The target was a bacterial Rho termination factor-like N-terminal domain-containing protein. Its binding site comprised the N-terminal loop and nearby helices, where nonpolar side chains lay among acidic ones.

Target sequence: MDYTYADLKKKNVADLREIAKAEGIQGYSQLNKEHLLEKICNELNIDMHVHHEVVGVDKKAIKQKIKDLKKKRDELIAAKNYDELAKVRRQIKRMKNRLRRAMV

Starting nanobody (VHH) sequence: EVQLVESGGGVVQPGRSLRLSCAASGFTLSIYAMHWVRQAPGKGLEWIGNIHHNGSTDYNPSLKSLVTISRDDSTNTLYLQMNSLRAEDTAIYYCARGKSLRSSTNIEEFAYWGKGTLVTVSS

The two are predicted to dock like this:
């Protein structure tokens, strides 16, 4: 499971430094927490921006839906049901876009 | 230095429960995905499950009803709770960590292993 901005934001400075070290990130030792968080997110391509125009978006529900759709995708690949597979692939793309907008 | 030390193994009667511990040193356990793996006599390695940095868990579907993985961040310790033990659960139990922070169920990607603790389920 990959780190999100929300996960990293909850960490203290010591944990963020250990994360930076584990990921091979350089130039972090002099940074305060805010700048360290920014550097980690930039190096890992984690979106730091949050847009709050949509109230009540449940990010956990969106992530669970993506997991469920990926399982269905794998089943449809095994069954060679390409018509339904195409529909599920579009649903996954839409849900990933919703998650990205909710986290930006 | 990264070290993992398992403990809590021993001889236990069928139907009983057992909790294994894995003491971690040299790293903060809660920032990594941590795994339990076992090896029955004469068998290959079997992945049991993991706990992610955010505390969520995934399990081998064949073992999901029998095991629970947890951790205590204040003691940097990983746990495996096993219930309703059977003779086929006799194995050496290992805790493991990957090379990076990314989680994987592929045992070949685990870079750090403990020495293991033997659990023998026998009447």
């Amino acid at each position: 499971m990959d780190y999100t901005y929300a996960d990293l934001k909850k960490k203290n400075v010591a944990d963020l430094r250990e994360i930076a070290k584990a990921e091979g990130i350089q130039g972090y030792s002099q940074l305060n927490k805010e700048h360290l968080l920014e550097k980690i997110c930039n190096e890992l391509n984690i979106d730091m921006h949050v847009h709050h125009e949509v109230v009540g978006v449940d990010k956990k529900a969106i992530k669970q839906k993506i997991k469920d759709l990926k399982k269905k995708r794998d089943e449809l690949i095994a069954a060679k049901n390409y018509d339904e597979l195409a529909k599920v692939r579009r649903q996954i793309k839409r849900m990933k876009n919703r998650l990205r907008r909710a986290m930006v | 230095e990264v070290q993992l030390v398992e403990s809590g193994g021993g001889v236990v009667q069928p139907g009983r429960s057992l909790r294994l511990s894995c003491a971690a040193s040299g790293f903060t356990l809660s920032i990594y995905a941590m795994h339990w793996v076992r090896q029955a006599p004469g068998k290959g390695l079997e992945w049991i499950g993991n706990i992610h940095h955010n505390g969520s868990t995934d399990y081998n579907p064949s073992l999901k009803s029998l095991v629970t993985i947890s951790r205590d961040d204040s003691t940097n310790t990983l746990y495996l709770q096993m219930n309703s033990l059977r003779a086929e659960d006799t194995a050496i139990y290992y805790c493991a960590r990957g090379k990076s922070l990314r989680s994987s169920t592929n045992i070949e990607e685990f870079a750090y292993w403990g020495k293991g603790t033997l659990v023998t389920v026998s009447s």

All structures and binding effects described here came from computation, not experiment. Residues are numbered sequentially along each chain, not by an antibody scheme.

In the starting binder, Thr28 of CDR1 hydrogen-bonded to target Glu18, while Ile31 made a backbone hydrogen bond to target Tyr3 and rested against Asp15, Glu18 and Ile19. In CDR2, His52 contacted target Met1, and His53 contacted target Tyr3 and Asp7. In CDR3, Leu101 lay against target Ile19, Ala22 and Glu23, and Ser103 hydrogen-bonded to the backbone of target Met1. Each change was made to the running best, initially this binder.

## Design 1: p.Ser56Met

The CDR2 change p.Ser56Met left predicted affinity essentially unchanged. Serine had only grazed target Met1, whereas the longer methionine packed against it. This extra contact at the end of the target chain brought no evident benefit, and Ser56 was kept.

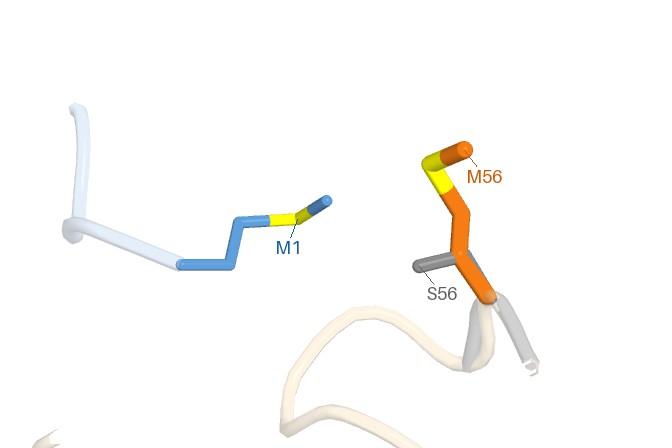
The p.Ser56Met change beside target Met1, with the old binder laid onto the new pose, the old side chain in gray, the new in orange and the target in blue. In every panel, a dashed line is a polar contact in that particular model; some don't hold up in repeat predictions, and the text doesn't count them.

## Design 2: p.Ile31Arg

With p.Ile31Arg in CDR1, the design ranked lower than the start. Isoleucine had covered target Asp15, Glu18 and Ile19, but the variant could not be placed reliably. Although the two acids might seem to invite a positive charge, the position probably depended more on nonpolar packing.

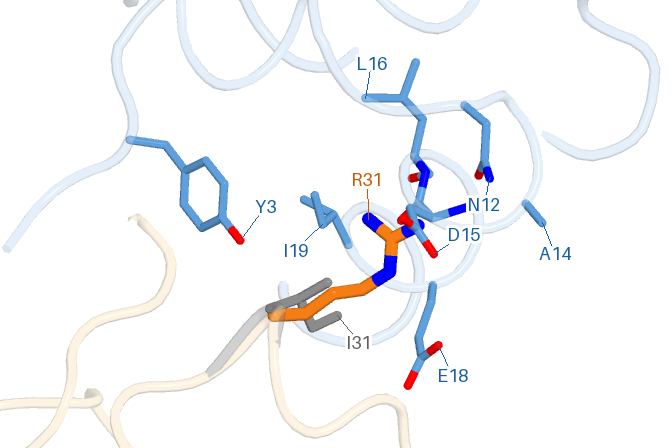
The p.Ile31Arg variant laid onto the earlier pose, near target Tyr3, Asp15, Glu18 and Ile19.

## Design 3: p.Leu101Tyr

The CDR3 change p.Leu101Tyr lowered predicted affinity. Leucine had fitted against target Ile19, Ala22 and Glu23, and no dependable pose emerged with tyrosine. The aromatic ring may have been too bulky for this surface. The start remained the running best.

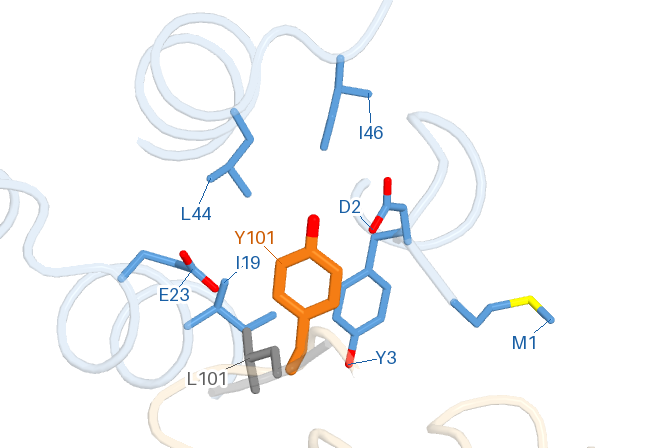
The p.Leu101Tyr change with target Tyr3, Ile19, Glu23 and Leu44.

## Design 4: p.Leu101Ile

With p.Leu101Ile, the modelled interface improved, and this design became the running best. Isoleucine retained contact with target Ile19 and Glu23, exchanged Ala22 for Tyr3, and added a backbone hydrogen bond to Glu23. Elsewhere, binder Tyr32 met target Ala22, while target Met1 gained a hydrogen bond between its backbone and binder His52, plus packing from binder Ser103. A side chain branching closer to the backbone may have let the loops seat better.

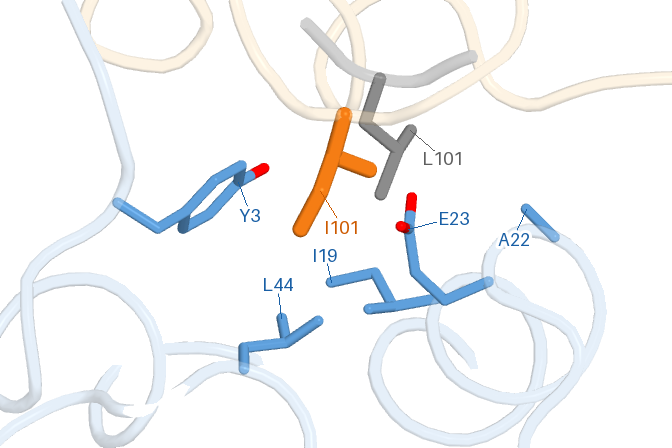
The p.Leu101Ile change among target Tyr3, Ile19, Ala22, Glu23 and Leu44.

## Design 5: p.Tyr32His/p.Ile101Ala

The pair p.Tyr32His/p.Ile101Ala ranked far lower than design 4 and gave no reliable pose. Alanine removed most of the side chain that had met target Tyr3, Ile19 and Glu23, and histidine offered a smaller, more polar ring to Ala22. Lost nonpolar packing was a plausible cause, but the two effects could not be separated.

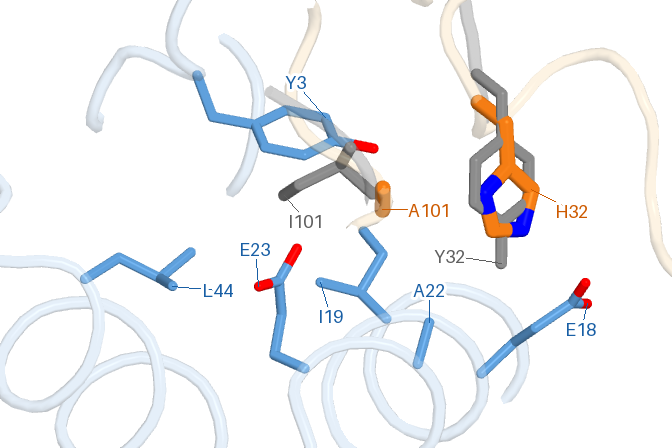
The p.Tyr32His/p.Ile101Ala changes with target Tyr3, Ile19, Ala22 and Glu23.

## Design 6: p.Asn54Ser/p.Phe110Met

After p.Asn54Ser/p.Phe110Met, predicted affinity fell. Binder position 54 in CDR2 only brushed target Met1 with either residue, and position 110 in CDR3 had no stable target contact before or after. Binder Ser103 lost a hydrogen bond to target Asp2, suggesting an indirect effect, but contacts at the changed positions did not explain the result.

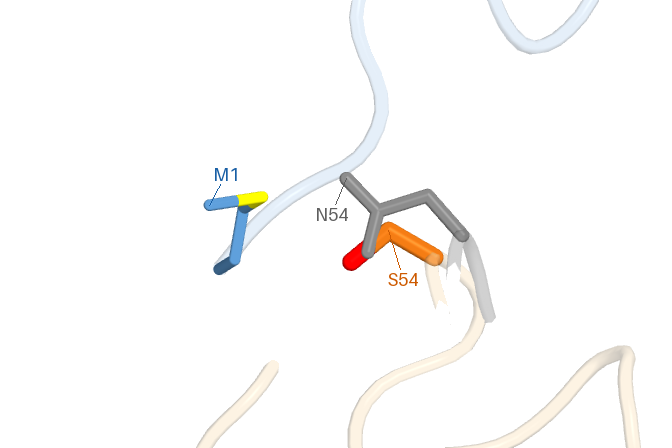
The p.Asn54Ser change beside target Met1.

## Design 7: p.Thr28Tyr/p.Ile31Phe

The CDR1 pair p.Thr28Tyr/p.Ile31Phe made the nanobody less likely to bind, by the model. Threonine had hydrogen-bonded to target Glu18, and isoleucine had packed along the same helix. The variant's pose was uncertain. Two aromatic rings may have crowded the helix, though neither could be blamed alone.

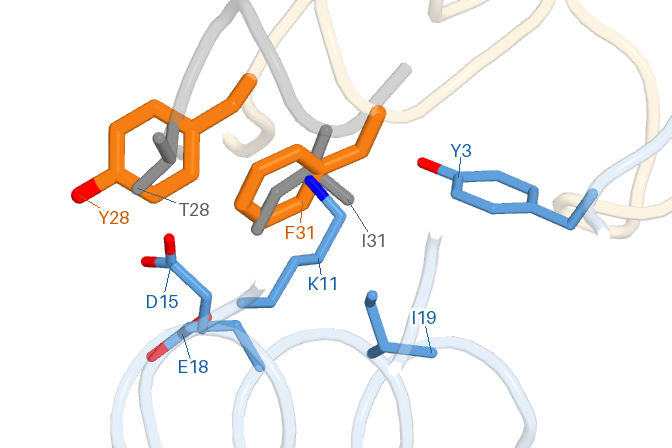
The p.Thr28Tyr/p.Ile31Phe changes near target Tyr3, Lys11, Asp15, Glu18 and Ile19.

## Design 8: p.Arg102Tyr

With p.Arg102Tyr in CDR3, the modelled interface deteriorated. Arginine had lightly touched target Asp2 and Leu44, and tyrosine made similarly faint contact with these and Glu23. Binder His53 gained a hydrogen bond to the backbone of target Asp2, but binder Ser103 lost its hydrogen bonds to that residue and its packing on Met1. The cost probably came from disturbing this neighbour or removing a positive charge near target acids.

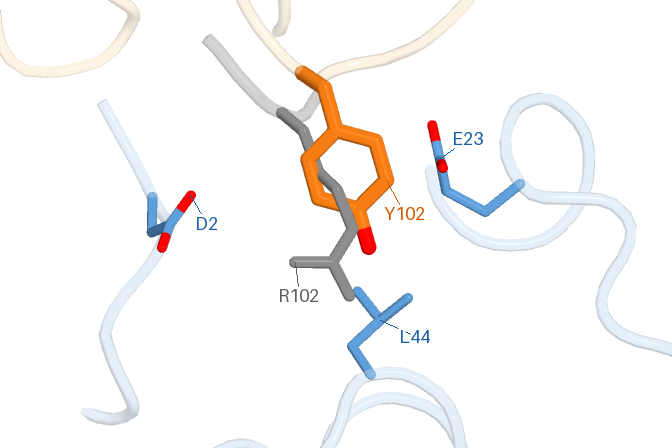
The p.Arg102Tyr change with target Asp2, Glu23 and Leu44.

## Design 9: p.Ile101Val

The change p.Ile101Val raised predicted affinity over design 4 and was carried forward. Although one carbon smaller, valine kept the packing on target Tyr3, Ile19 and Glu23 and the backbone hydrogen bond to Glu23, and also reached Leu44. Binder Ser100 now hydrogen-bonded to target Glu23, while binder Arg102 bonded to the backbone of target Glu43 and lay against Leu44. The compact side chain apparently let CDR3 settle closer.

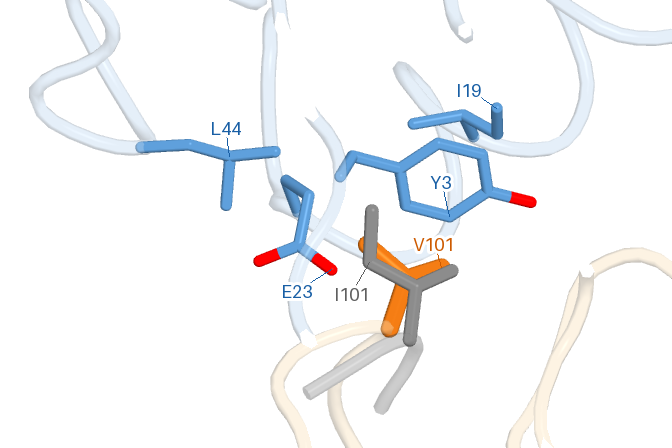
The p.Ile101Val change among target Tyr3, Ile19, Glu23 and Leu44.

## Design 10: p.Thr28Val

With p.Thr28Val, predicted affinity fell sharply relative to design 9. Valine resembles threonine in shape but lacks its hydroxyl. It still touched target Glu18, yet both the side-chain and backbone hydrogen bonds disappeared. Binder Ile31 also lost contact with target Asp15, and binder Val101 with target Ile19, suggesting that the hydroxyl helped position the wider interface.

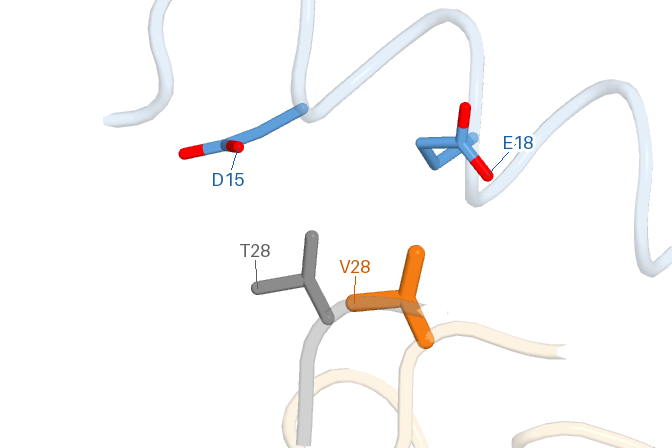
The p.Thr28Val change beside target Asp15 and Glu18.

## Design 11: p.His52Asp/p.Arg102Tyr

The design carrying p.His52Asp/p.Arg102Tyr ranked far lower and could not be placed with confidence. Histidine had packed and hydrogen-bonded at target Met1, and arginine had engaged target Glu43 and Leu44. Both changes made the binder more negative, which probably suited the acidic site poorly. Tyrosine had already been unfavorable in design 8, but the share due to aspartate was unknown.

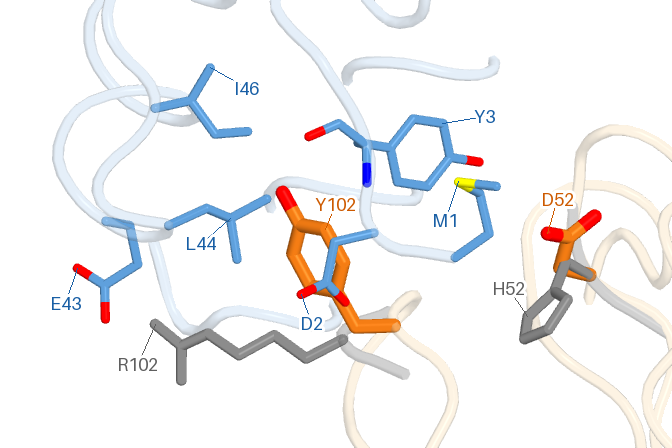
The p.His52Asp/p.Arg102Tyr variant laid onto the earlier pose, near target Met1, Asp2, Glu43 and Leu44.

## Design 12: p.Ile31Leu

The p.Ile31Leu design ranked higher and replaced design 9 as the running best. Leucine preserved the backbone hydrogen bond to target Tyr3 and the packing on Asp15, Glu18 and Ile19, and extended to Lys11. Binder Tyr32 also gained a hydrogen bond to target Glu18. Moving the branch outward seemed to improve the fit while keeping the position nonpolar.

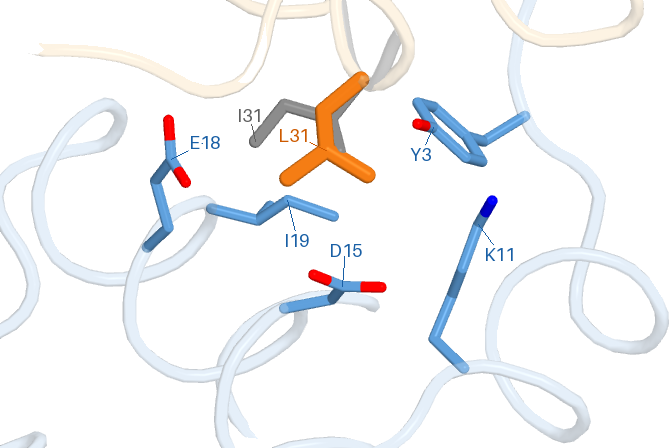
The p.Ile31Leu change near target Tyr3, Lys11, Asp15, Glu18 and Ile19, with the old binder laid onto the new pose.

## Design 13: p.Ser100Arg

After p.Ser100Arg in CDR3, the modelled interface deteriorated severely. Serine had hydrogen-bonded to target Glu23. Arginine could in principle pair with that acid, but no trustworthy pose was obtained, perhaps because the closely seated loop left no room for a long side chain.

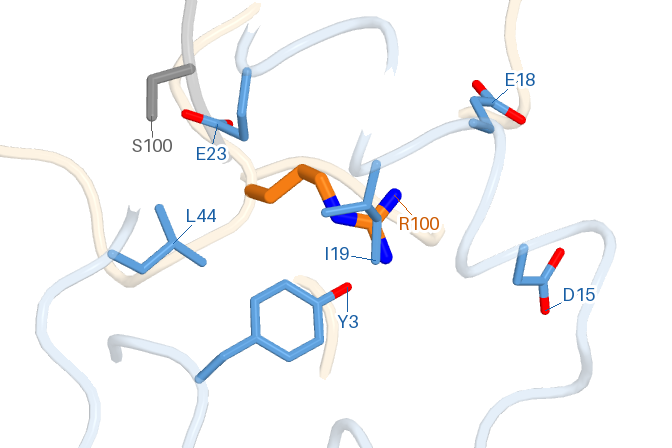
The p.Ser100Arg variant laid onto the earlier pose, near target Tyr3, Glu18, Ile19 and Glu23.

## Design 14: p.Asn54Ser

On its own, p.Asn54Ser ranked about level with design 12 and was not retained. Asparagine had grazed target Met1, and serine made no persistent contact. This hinted that p.Phe110Met accounted for the decline in design 6, although the binder had since changed elsewhere.

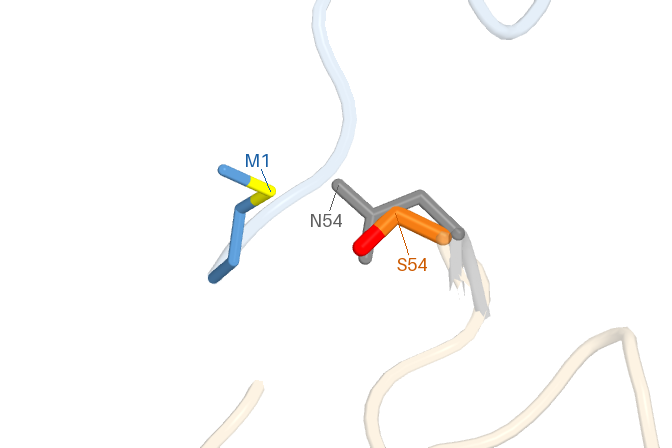
The p.Asn54Ser change near target Met1.

## Design 15: p.Leu31Gln

With p.Leu31Gln, the nanobody was much less likely to bind, by the model. Leucine had spanned target Lys11, Asp15, Glu18 and Ile19, whereas the variant had no well-defined pose. As with arginine earlier, a polar end group probably matched poorly with target Ile19 and the carbon portions of its charged neighbours.

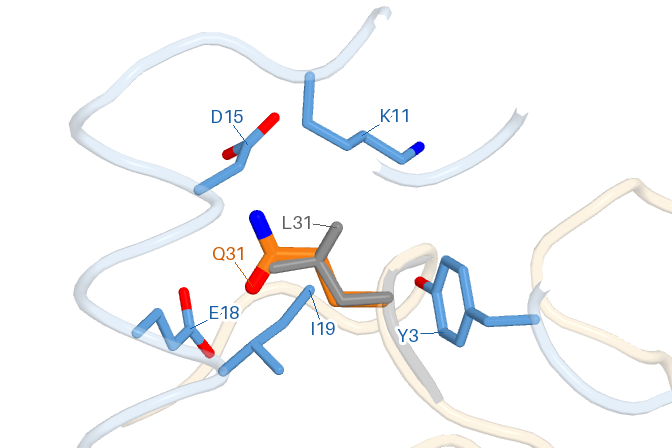
The p.Leu31Gln variant laid onto the earlier pose, near target Lys11, Asp15, Glu18 and Ile19.

## Design 16: p.Tyr32Phe/p.Asp58Asn

With p.Tyr32Phe/p.Asp58Asn, predicted affinity rose, and both changes entered the running best. Phenylalanine stayed against target Ala22 but gave up the hydrogen bond to Glu18, and binder Ser103 stopped packing on target Met1. Binder position 58 in CDR2 had no stable target contact in either form. The contacts therefore did not explain the gain. Removing a negative charge may have helped against an acidic site, but neither change was tested alone.

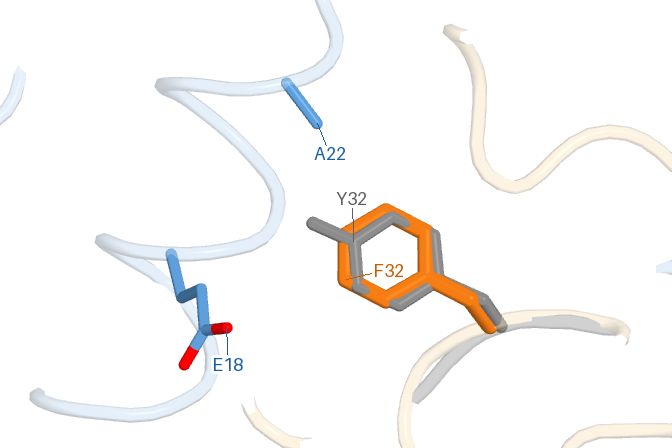
The p.Tyr32Phe change beside target Glu18 and Ala22.

## Design 17: p.Leu31Gly/p.Val101Leu

The combination p.Leu31Gly/p.Val101Leu ranked far below design 16, and its pose was unresolved. Glycine removed the side chain that had covered target Lys11, Asp15, Glu18 and Ile19. Leucine restored a less favored residue where valine had met target Tyr3, Ile19 and Leu44. Both plausibly contributed, in unknown proportions.

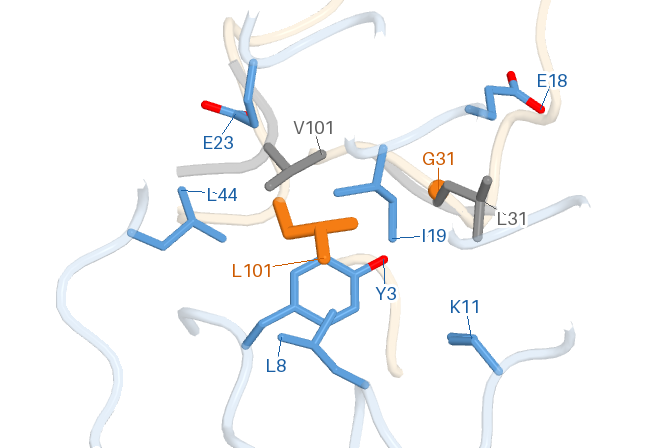
The p.Leu31Gly/p.Val101Leu variant laid onto the earlier pose, near target Tyr3, Lys11, Ile19, Glu23 and Leu44.

## Design 18: p.Phe32Leu/p.Arg102Phe

Following p.Phe32Leu/p.Arg102Phe, predicted affinity dropped steeply. Leucine scarcely reached target Ala22, where the ring had packed. Binder Phe102 lay against target Asp2 and Leu44 but lacked arginine's hydrogen bond to the Glu43 backbone, and binder Val101 traded packing on target Leu44 for Glu23. The new contacts apparently did not offset the losses, although neither change was isolated.

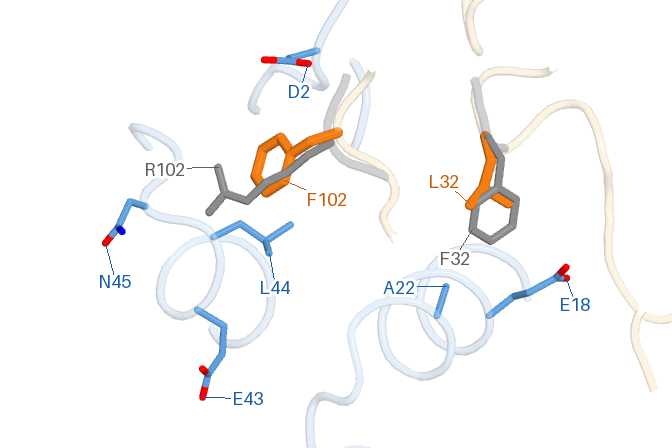
The p.Phe32Leu/p.Arg102Phe changes with target Asp2, Ala22, Glu43 and Leu44.

## Design 19: p.Val101Phe

With p.Val101Phe, the modelled interface deteriorated greatly. Phenylalanine kept valine's contacts and added packing on target Asp2 and Glu23, while binder Phe32 reached target Glu18. Binder Arg102 left target Leu44 and formed a salt bridge with Asp2, which lost a hydrogen bond from binder Ser103. Despite the added contacts, the ring probably displaced CDR3, consistent with the earlier result for tyrosine here.

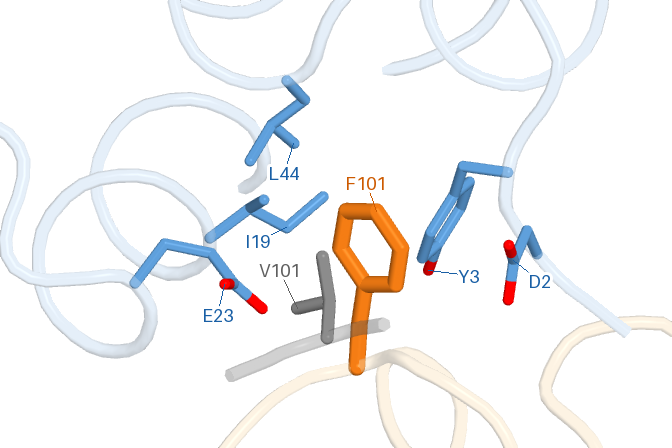
The p.Val101Phe change among target Asp2, Tyr3, Ile19, Glu23 and Leu44.

## The final design and the target's preferences

Design 16 was the best overall. It differed from the start by p.Ile31Leu/p.Tyr32Phe/p.Asp58Asn/p.Leu101Val, ranked far higher, and had a confidently predicted interface.

Final sequence: EVQLVESGGGVVQPGRSLRLSCAASGFTLSLFAMHWVRQAPGKGLEWIGNIHHNGSTNYNPSLKSLVTISRDDSTNTLYLQMNSLRAEDTAIYYCARGKSVRSSTNIEEFAYWGKGTLVTVSS

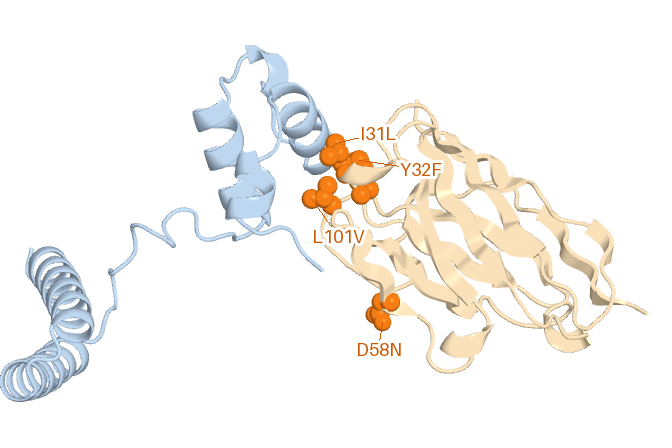
The whole final complex, with the target in pale blue, the binder in pale orange and the side chains that differ from the start as orange spheres.

The predictions favored two closely fitted aliphatic side chains around target Ile19. Binder position 31 did best with leucine, while position 101 preferred compact, β-branched valine, followed by isoleucine and then leucine. An aromatic ring at binder position 32 covered target Ala22, though changes there were only tested in pairs.

Around this core, the predictions favored specific hydrogen bonds: binder Thr28 with target Glu18, the small Ser100 with target Glu23, and Arg102 with the backbone of target Glu43. Binder His52, His53 and Ser103 held the target's N-terminal segment, but none was varied alone. The single changes at binder positions 54 and 56 mattered little.

By the model, the choices to avoid were aromatic rings at binder positions 101 and 102, polar or charged side chains at 31, and loss of the hydroxyl at 28. Arginine at 31 or 100 was disfavored despite nearby target acids, so fit appeared to matter more than opposite charge or added contacts alone.